User: The target is a bacterial Ada DNA repair metal-binding domain-containing protein.

Target sequence: MIYHHSNLNEKEVRTLIRKGEIILAGHKRLKIYGTLKCTSGKRMKKENRVFFNSENEAQKLGFRPCGHCMRVAYKEWKDGFVHQSNKP

Starting antibody Fv, each chain numbered sequentially: VH: EVKLLESGPGLVAPSESLSITCTISGFSLTDYEVSWIRQPPGKGLEWLGVILTDGDAFFNSLFKSRLSITRDNSKSQVFLEMDSLQTDDTAMYYCAKGEDFGPIEYWGQGTSVTVSS VL: EIVMTQSPKFMSTSIGDRVNITCKATQNVDEPVTWYQQKPGQSPQALIFLADDRFTGVPARFTGSGSGTDFTLTINNVKSEDLADYFCLQELDDPDTFGSGTKLEIK

Predicted structure:
């Protein structure tokens, strides 16, 4: 189940976290997911933030892992969609 | 082939504004973020800000909102604007490519800006 | 802001040596630390991301290690082409901050 941060107050978010109903956050426009603790979320307005209950749920919705906090998943994602990166 | 090329005024008088254009090729601004970094002569690098693939921009607060970053996707260009330049704003200015919420990877060649009377 | 302090500021070494360059953060930065090489007259080139992963095409003699507050770039078997300035970058918290830099010279 996907939750939109714009529809939740701070107390509701804390409750969902305690119940284990959300464990990841995402940027709905950029289609990137990461841990709830990832500080890259400072580059994310509340209107763009969504929450997931599993990594599988995020991936099924087309989100890719964050390159700052989802290190293993990000490397696997990058290797699976490798493109040549040439230096100028 | 990924390329970024900065183009700026070279010489700017104190208190005036700076405009630098980053022209990119080999990737799309809707797929990769662009950061701006500067390097004062003989000194380290300073991160200025970033424009994400959705067009939202974020800035180093130490520059006290003197900065603006915008883009024109159809021209493959990103623009850095900086107000109220002083001599300590003299630096090499770079744009650089990375994935949103990922490492800064490819850098342009840089453009030199000197702030002097 | 997070301050990244590099040491040494300056180092002179011989071809074939092993060099360690350190970066120390003022607070825990986890692992989103990137290392760059800047040869004289050139723009920076990326070496290592996420503290210990090499970018494509980077020679294996460059290795990264560390987590938390202490990060190390190791250059094994130094070559003449390694003459450069080296910088770390943390991307955990805004603003992104670079280390103070290390100038590596070859005897």
């Amino acid at each position: 189940m996907i939750y939109h941060h714009s529809n939740l107050n701070e107390k509701e978010v804390r409750t969902l976290i305690r119940k284990g109903e959300i464990i990841l956050a995402g940027h709905k426009r950029l289609k990137i997911y990461g841990t709830l603790k990832c500080t890259s979320g400072k580059r994310m307005k509340k209107e763009n933030r969504v929450f997931f209950n599993s990594e599988n749920e995020a991936q099924k919705l087309g989100f890719r892992p964050c390159g700052h906090c989802m290190r293993v998943a990000y490397k696997e994602w990058k290797d699976g969609f490798v493109h040549q990166s040439n230096k100028p | 082939e990924v390329k970024l090329l900065e183009s700026g005024p070279g010489l700017v008088a104190p208190s005036e504004s700076l405009s630098i254009t980053c022209t990119i090729s080999g990737f799309s601004l809707t797929d990769y973020e662009v950061s701006w970094i500067r390097q004062p002569p003989g000194k380290g690098l300073e991160w200025l800000g970033v424009i994400l693939t959705d067009g939202d921009a974020f800035f180093n607060s130490l520059f006290k909102s003197r900065l603006s970053i915008t883009r024109d996707n159809s021209k493959s260009q990103v623009f850095l604007e900086m107000d109220s330049l002083q001599t300590d704003d003299t630096a090499m200015y770079y744009c650089a490519k990375g994935e949103d919420f990922g490492p800064i990877e490819y850098w342009g060649q840089g453009t030199s800006v000197t702030v002097s009377s | 802001e997070i301050v990244m302090t590099q040491s040494p500021k300056f180092m002179s070494t011989s071809i074939g040596d092993r060099v360690n360059i350190t970066c120390k953060a003022t607070q825990n930065v986890d692992e989103p630390v990137t290392w760059y090489q800047q040869k004289p007259g050139q723009s920076p080139q990326a070496l290592i991301f996420l503290a210990d992963d090499r970018f494509t095409g980077v020679p294996a003699r460059f290795t990264g290690s560390g987590s938390g507050t202490d990060f190390t770039l190791t250059i094994n078997n130094v070559k003449s082409e390694d003459l450069a300035d080296y910088f770390c970058l943390q991307e955990l918290d805004d603003p992104d901050t670079f280390g103070s830099g290390t100038k590596l010279e070859i005897k």

Expert: Every structure and binding effect described here is a computational prediction, not a measurement.

User: Heavy D56 in CDR-H2 forms a salt bridge with target K45, and heavy F58 packs against target R43. Would a variant with heavy D56A and F58L outcompete the starting design?

Expert: No, it is predicted to lose badly, with no reliable bound structure. Losing a charge pair and an aromatic face against arginine could both hurt, but their effects can't be separated.

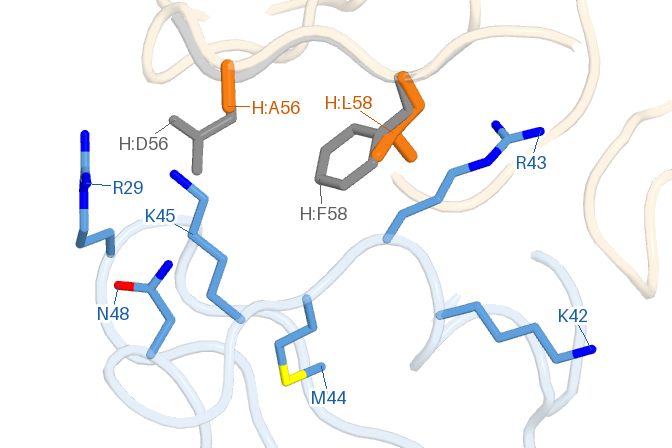
Heavy D56A and F58L overlaid on the starting pose near target R43 and K45, with old side chains gray, new ones orange and target residues blue. Only one of the repeated predictions is pictured each time, with dashes for its possible hydrogen bonds; the text counts only contacts that most of the models share.

User: Heavy E99 in CDR-H3 hydrogen-bonds to target Y74, lies against W77 and pairs with K78. Light P32 in CDR-L1 touches target H68. After heavy E99L and light P32Y, how well does the antibody bind?

Expert: Probably far less well, and its placement becomes uncertain. Leucine cannot make glutamate's polar contacts, and tyrosine may crowd H68. The starting design remains the parent.

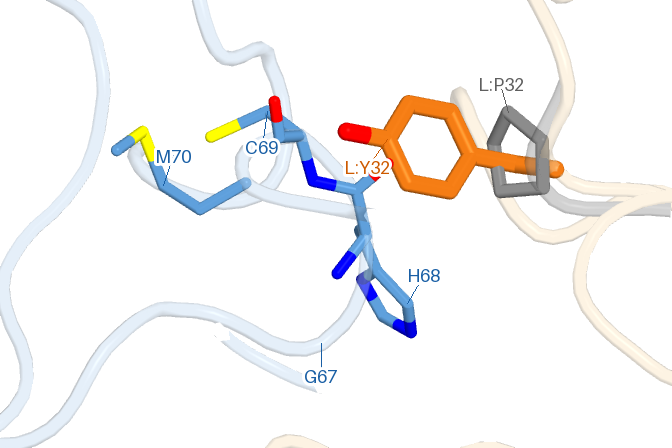
Light P32Y overlaid on the parent's pose near target G67 and H68.

User: Heavy E105 in CDR-H3 has no consistent target contact. Might the E105S variant be expected to bind more poorly?

Expert: Yes, much poorer binding is expected, with no convincing complex. The contacts don't explain this. The glutamate might support the loop or help attract this basic target.

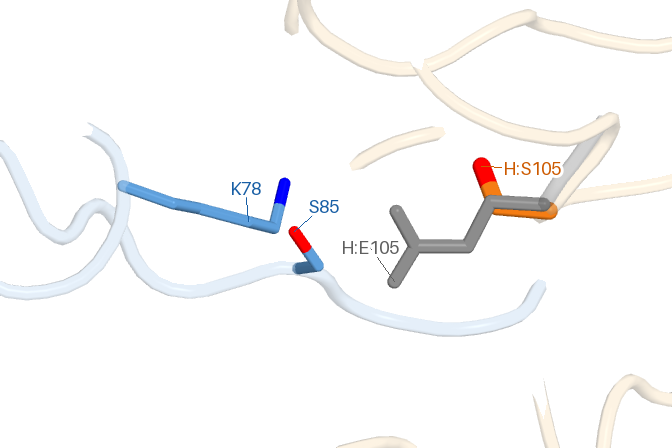
Heavy E105S overlaid on the parent's pose near target K78 and S85.

User: Heavy L52 in CDR-H2 grazes target L30 and R43, and light L92 in CDR-L3 makes a backbone hydrogen bond to target T39. Do heavy L52W and light L92Y compromise recognition?

Expert: No, predicted recognition improves, making this the new parent. W52 rests against L30 and R43, while Y92 keeps the bond and adds packing on T39. Light E91 gains a backbone hydrogen bond to target S40, though heavy F101 leaves R43. The rings probably fill spare room, but either could be responsible.

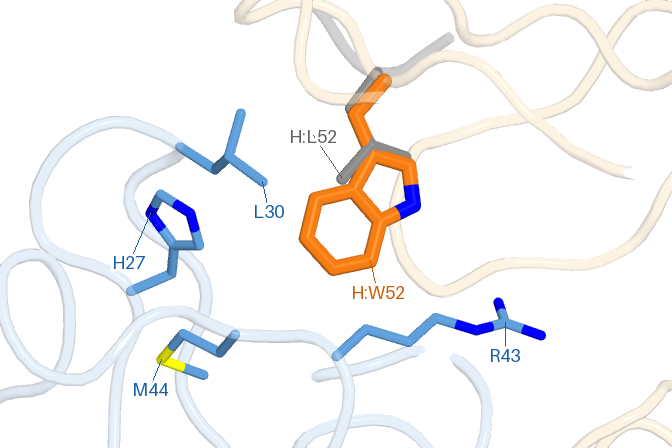
Heavy L52W with target L30 and R43.

User: Heavy P103 in CDR-H3 sits against target Y74, and light D53 in CDR-L2 forms a salt bridge with target K75. Tighter or looser binding after heavy P103L and light D53T?

Expert: Much looser, by prediction, with no dependable pose. The cause could be the loss of proline's rigidity, the salt bridge or both.

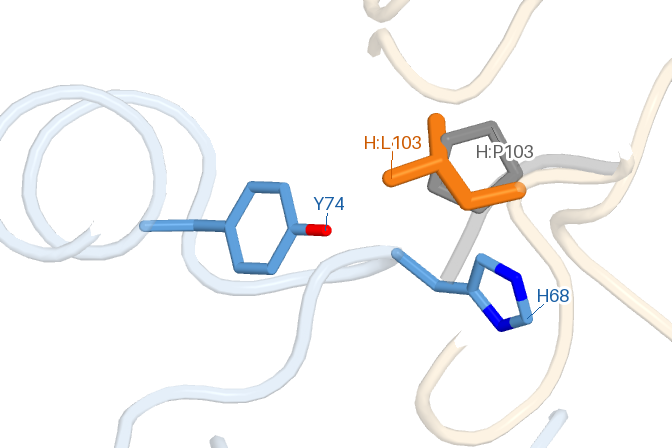
Heavy P103L overlaid on the parent's pose near target H68 and Y74.

User: Is heavy P103V alone, at that same Y74 contact, favourable for binding?

Expert: No, it is predicted to be strongly unfavourable, again without a credible complex. Even a small hydrophobic replacement fails, suggesting that proline's ring shapes the loop as well as touching Y74.

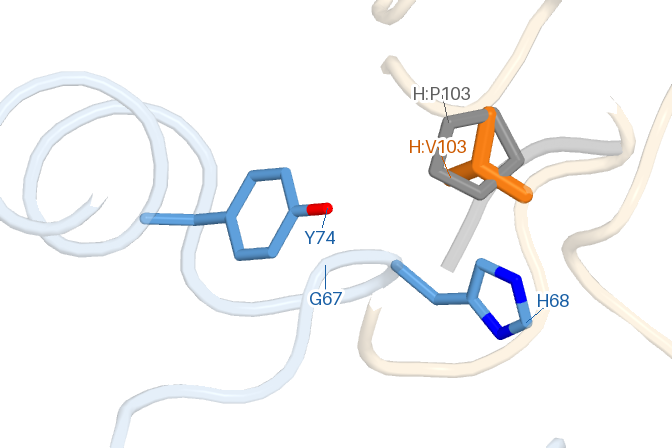
Heavy P103V overlaid on the parent's pose near target G67, H68 and Y74.

User: Heavy T53 in CDR-H2 only brushes target L30. Would the T53S variant outcompete the parent?

Expert: Yes, plausibly it would, so it becomes the parent. Serine's own contact is just as faint, but heavy D56 gains packing on target K45 and a hydrogen bond to N48, while light Y92 loses its packing on T39. Removing a methyl group may let the loop settle differently.

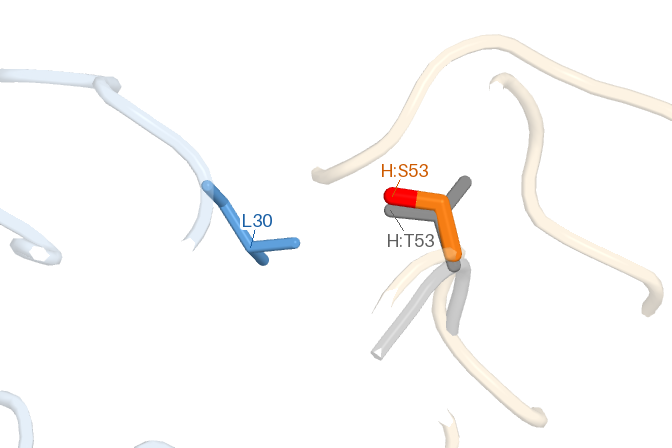
Heavy T53S beside target L30.

User: Heavy D54 in CDR-H2 lies against target R29 and L30, with a salt bridge and a backbone hydrogen bond to R29. After D54T, how well does it bind?

Expert: Probably less well than the parent. Threonine keeps the packing and backbone bond but loses the salt bridge, so charge seems to matter at this target loop. Heavy D56 also loses its packing on K45.

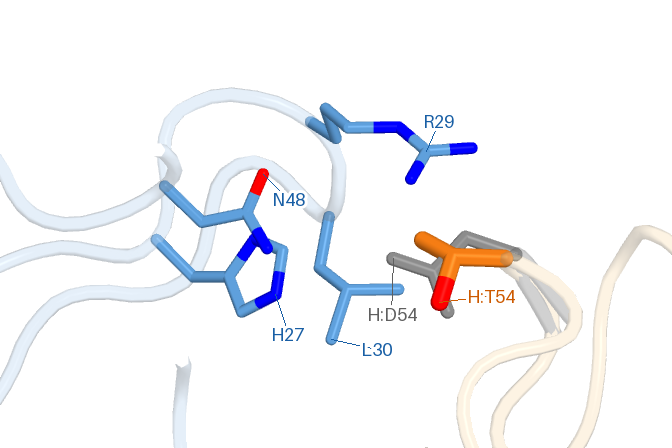
Heavy D54T with target R29 and L30.

User: In CDR-H3, heavy D100 touches target L30 and makes a backbone hydrogen bond to R64, while heavy P103 meets target Y74. Might heavy D100P with P103R be expected to bind more poorly?

Expert: Yes, far more poorly, and no trustworthy pose emerges. Replacing P103 may be enough, given the valine result, so D100P can't be judged separately.

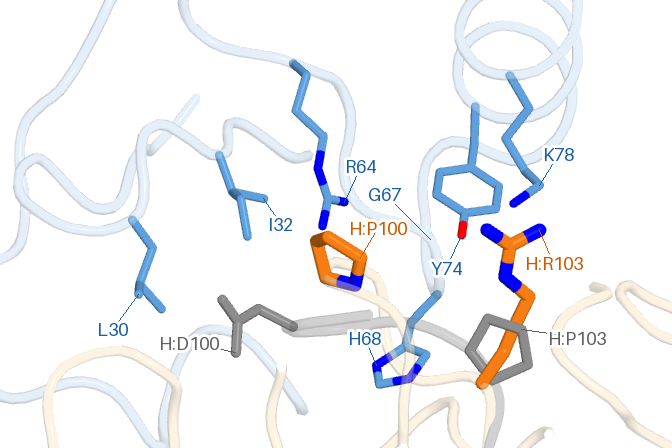
Heavy D100P and P103R overlaid on the parent's pose near target L30, R64 and Y74.

User: Heavy G102 in CDR-H3 hydrogen-bonds through its backbone to target H68. Does G102R compromise recognition?

Expert: Yes, predicted recognition is severely compromised, leaving the binding mode unclear. A long, positive side chain probably fits poorly in a confined spot on a basic surface.

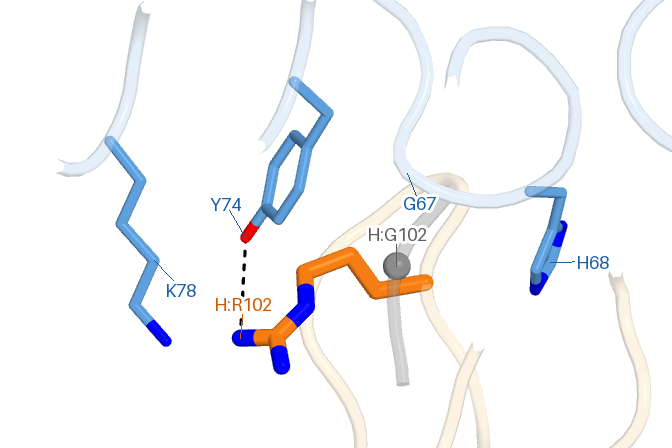
Heavy G102R with target H68, Y74 and K78.

User: Tighter or looser binding if that glycine at H68 is replaced through heavy G102S?

Expert: Neither, really, in the prediction, so the parent keeps glycine. Serine preserves the H68 bond, hydrogen-bonds to target R64 and touches Y74, while light E91 loses its bond to S40. A small neutral side chain apparently fits, but extra contacts need not bring a gain.

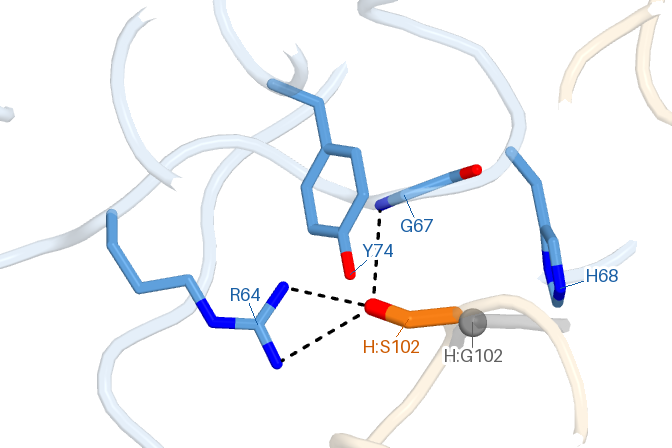
Heavy G102S with target R64, H68 and Y74.

User: Heavy W52 rests against target L30 and R43. Is reverting it with W52L favourable?

Expert: It is predicted to be neutral, and tryptophan stays. Leucine hardly reaches either residue, but heavy V50 and F101 now pack against R43, perhaps compensating. This hints that light L92Y drove the earlier paired gain, although heavy S53 has since changed the context.

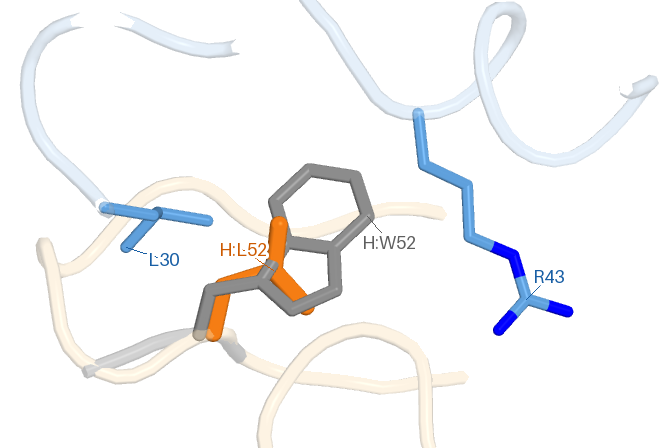
Heavy W52L with target L30 and R43.

User: Light D94 in CDR-L3 packs against target R43 and forms a salt bridge with it. Would the D94W variant outcompete the parent?

Expert: No, plausibly it would lose. Tryptophan still touches R43, but the salt bridge goes, and heavy W47 and W52 lose contact with that arginine. The bulky ring may displace neighbours while offering no complementary charge.

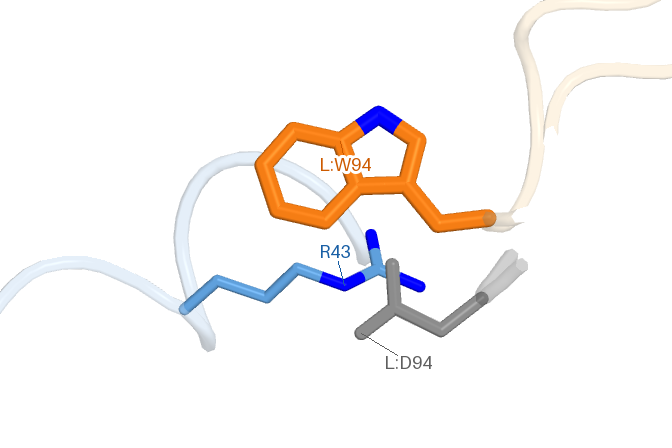
Light D94W with target R43.

User: Heavy E33 in CDR-H1 has no stable target contact, and light D53 now touches target K75 without a salt bridge. After heavy E33D and light D53N, how well does it bind?

Expert: Probably better than before, and both substitutions enter the parent. D33 still makes no steady contact, and N53 stays against K75. Light Y92 gains a hydrogen bond and packing with T39, and light L50 trades K75 for G67, while heavy D56 loses its K45 packing and N48 bond. A charge at light 53 seems dispensable, but neither substitution can take sole credit.

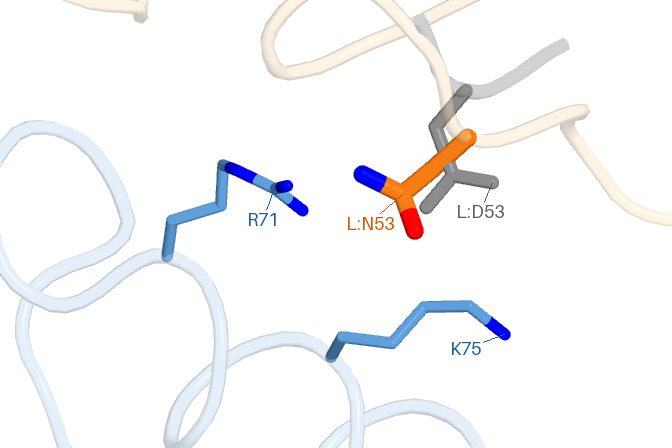
Light D53N with target R71 and K75.

User: Heavy D56 retains its salt bridge to target K45, and light P95 in CDR-L3 just skims target R43. Might heavy D56Y with light P95D be expected to bind more poorly?

Expert: Yes, much poorer binding is expected. Y56 lies against K45 without the charge pair, and D95 hardly reaches R43. The pose shifts, costing heavy D54 its packing and backbone bond with R29, and light F49 its contact with K78. Either the lost acid or a reshaped CDR-L3 could be responsible.

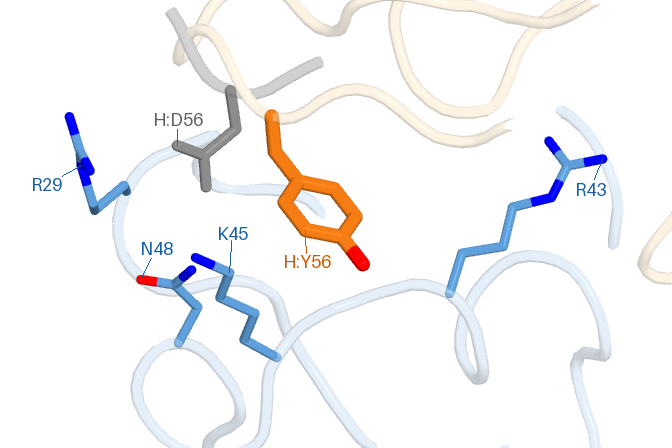
Heavy D56Y with target R29, K45 and N48.

User: Which design is best overall, and what does this target want from a binder?

Expert: The best carries heavy E33D, L52W and T53S with light D53N and L92Y. It has a confidently modelled interface and is predicted to bind far better than the start.

Its sequence: VH: EVKLLESGPGLVAPSESLSITCTISGFSLTDYDVSWIRQPPGKGLEWLGVIWSDGDAFFNSLFKSRLSITRDNSKSQVFLEMDSLQTDDTAMYYCAKGEDFGPIEYWGQGTSVTVSS VL: EIVMTQSPKFMSTSIGDRVNITCKATQNVDEPVTWYQQKPGQSPQALIFLADNRFTGVPARFTGSGSGTDFTLTINNVKSEDLADYFCLQEYDDPDTFGSGTKLEIK

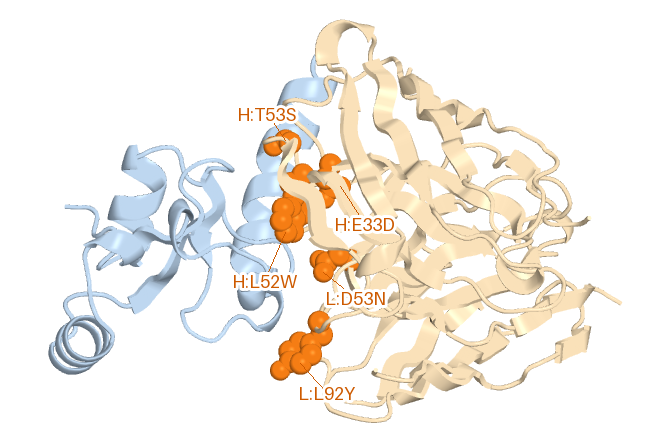
The final complex, with the target pale blue, the binder pale orange and side chains that differ from the start as orange spheres.

The predictions favour acids facing the target's basic residues: heavy D54 at R29, heavy D56 at K45, heavy E99 at R64 and K78, and light D52 at R71. Light D96 pairs with R43, and light D94 is also best left acidic, although neutral asparagine serves at light 53.

They also favour preserving CDR-H3. Heavy F101 packs against target L30, I32 and S40, while backbone hydrogen bonds tie heavy D100, F101 and G102 to target R64, G67 and H68. Heavy 102 suits glycine or serine, and heavy 103 suits proline against Y74.

Around this core, the favoured residues are tyrosine at light 92 against T39, serine at heavy 53, and either tryptophan or leucine at heavy 52. Light F49 and L50 cover the helix bearing Y74, and heavy F58 lies against R43.

The predictions argue against trading salt bridges for bulk, putting arginine at heavy 102, replacing heavy P103, or assuming that a residue without steady contacts, such as heavy E105, is free to change.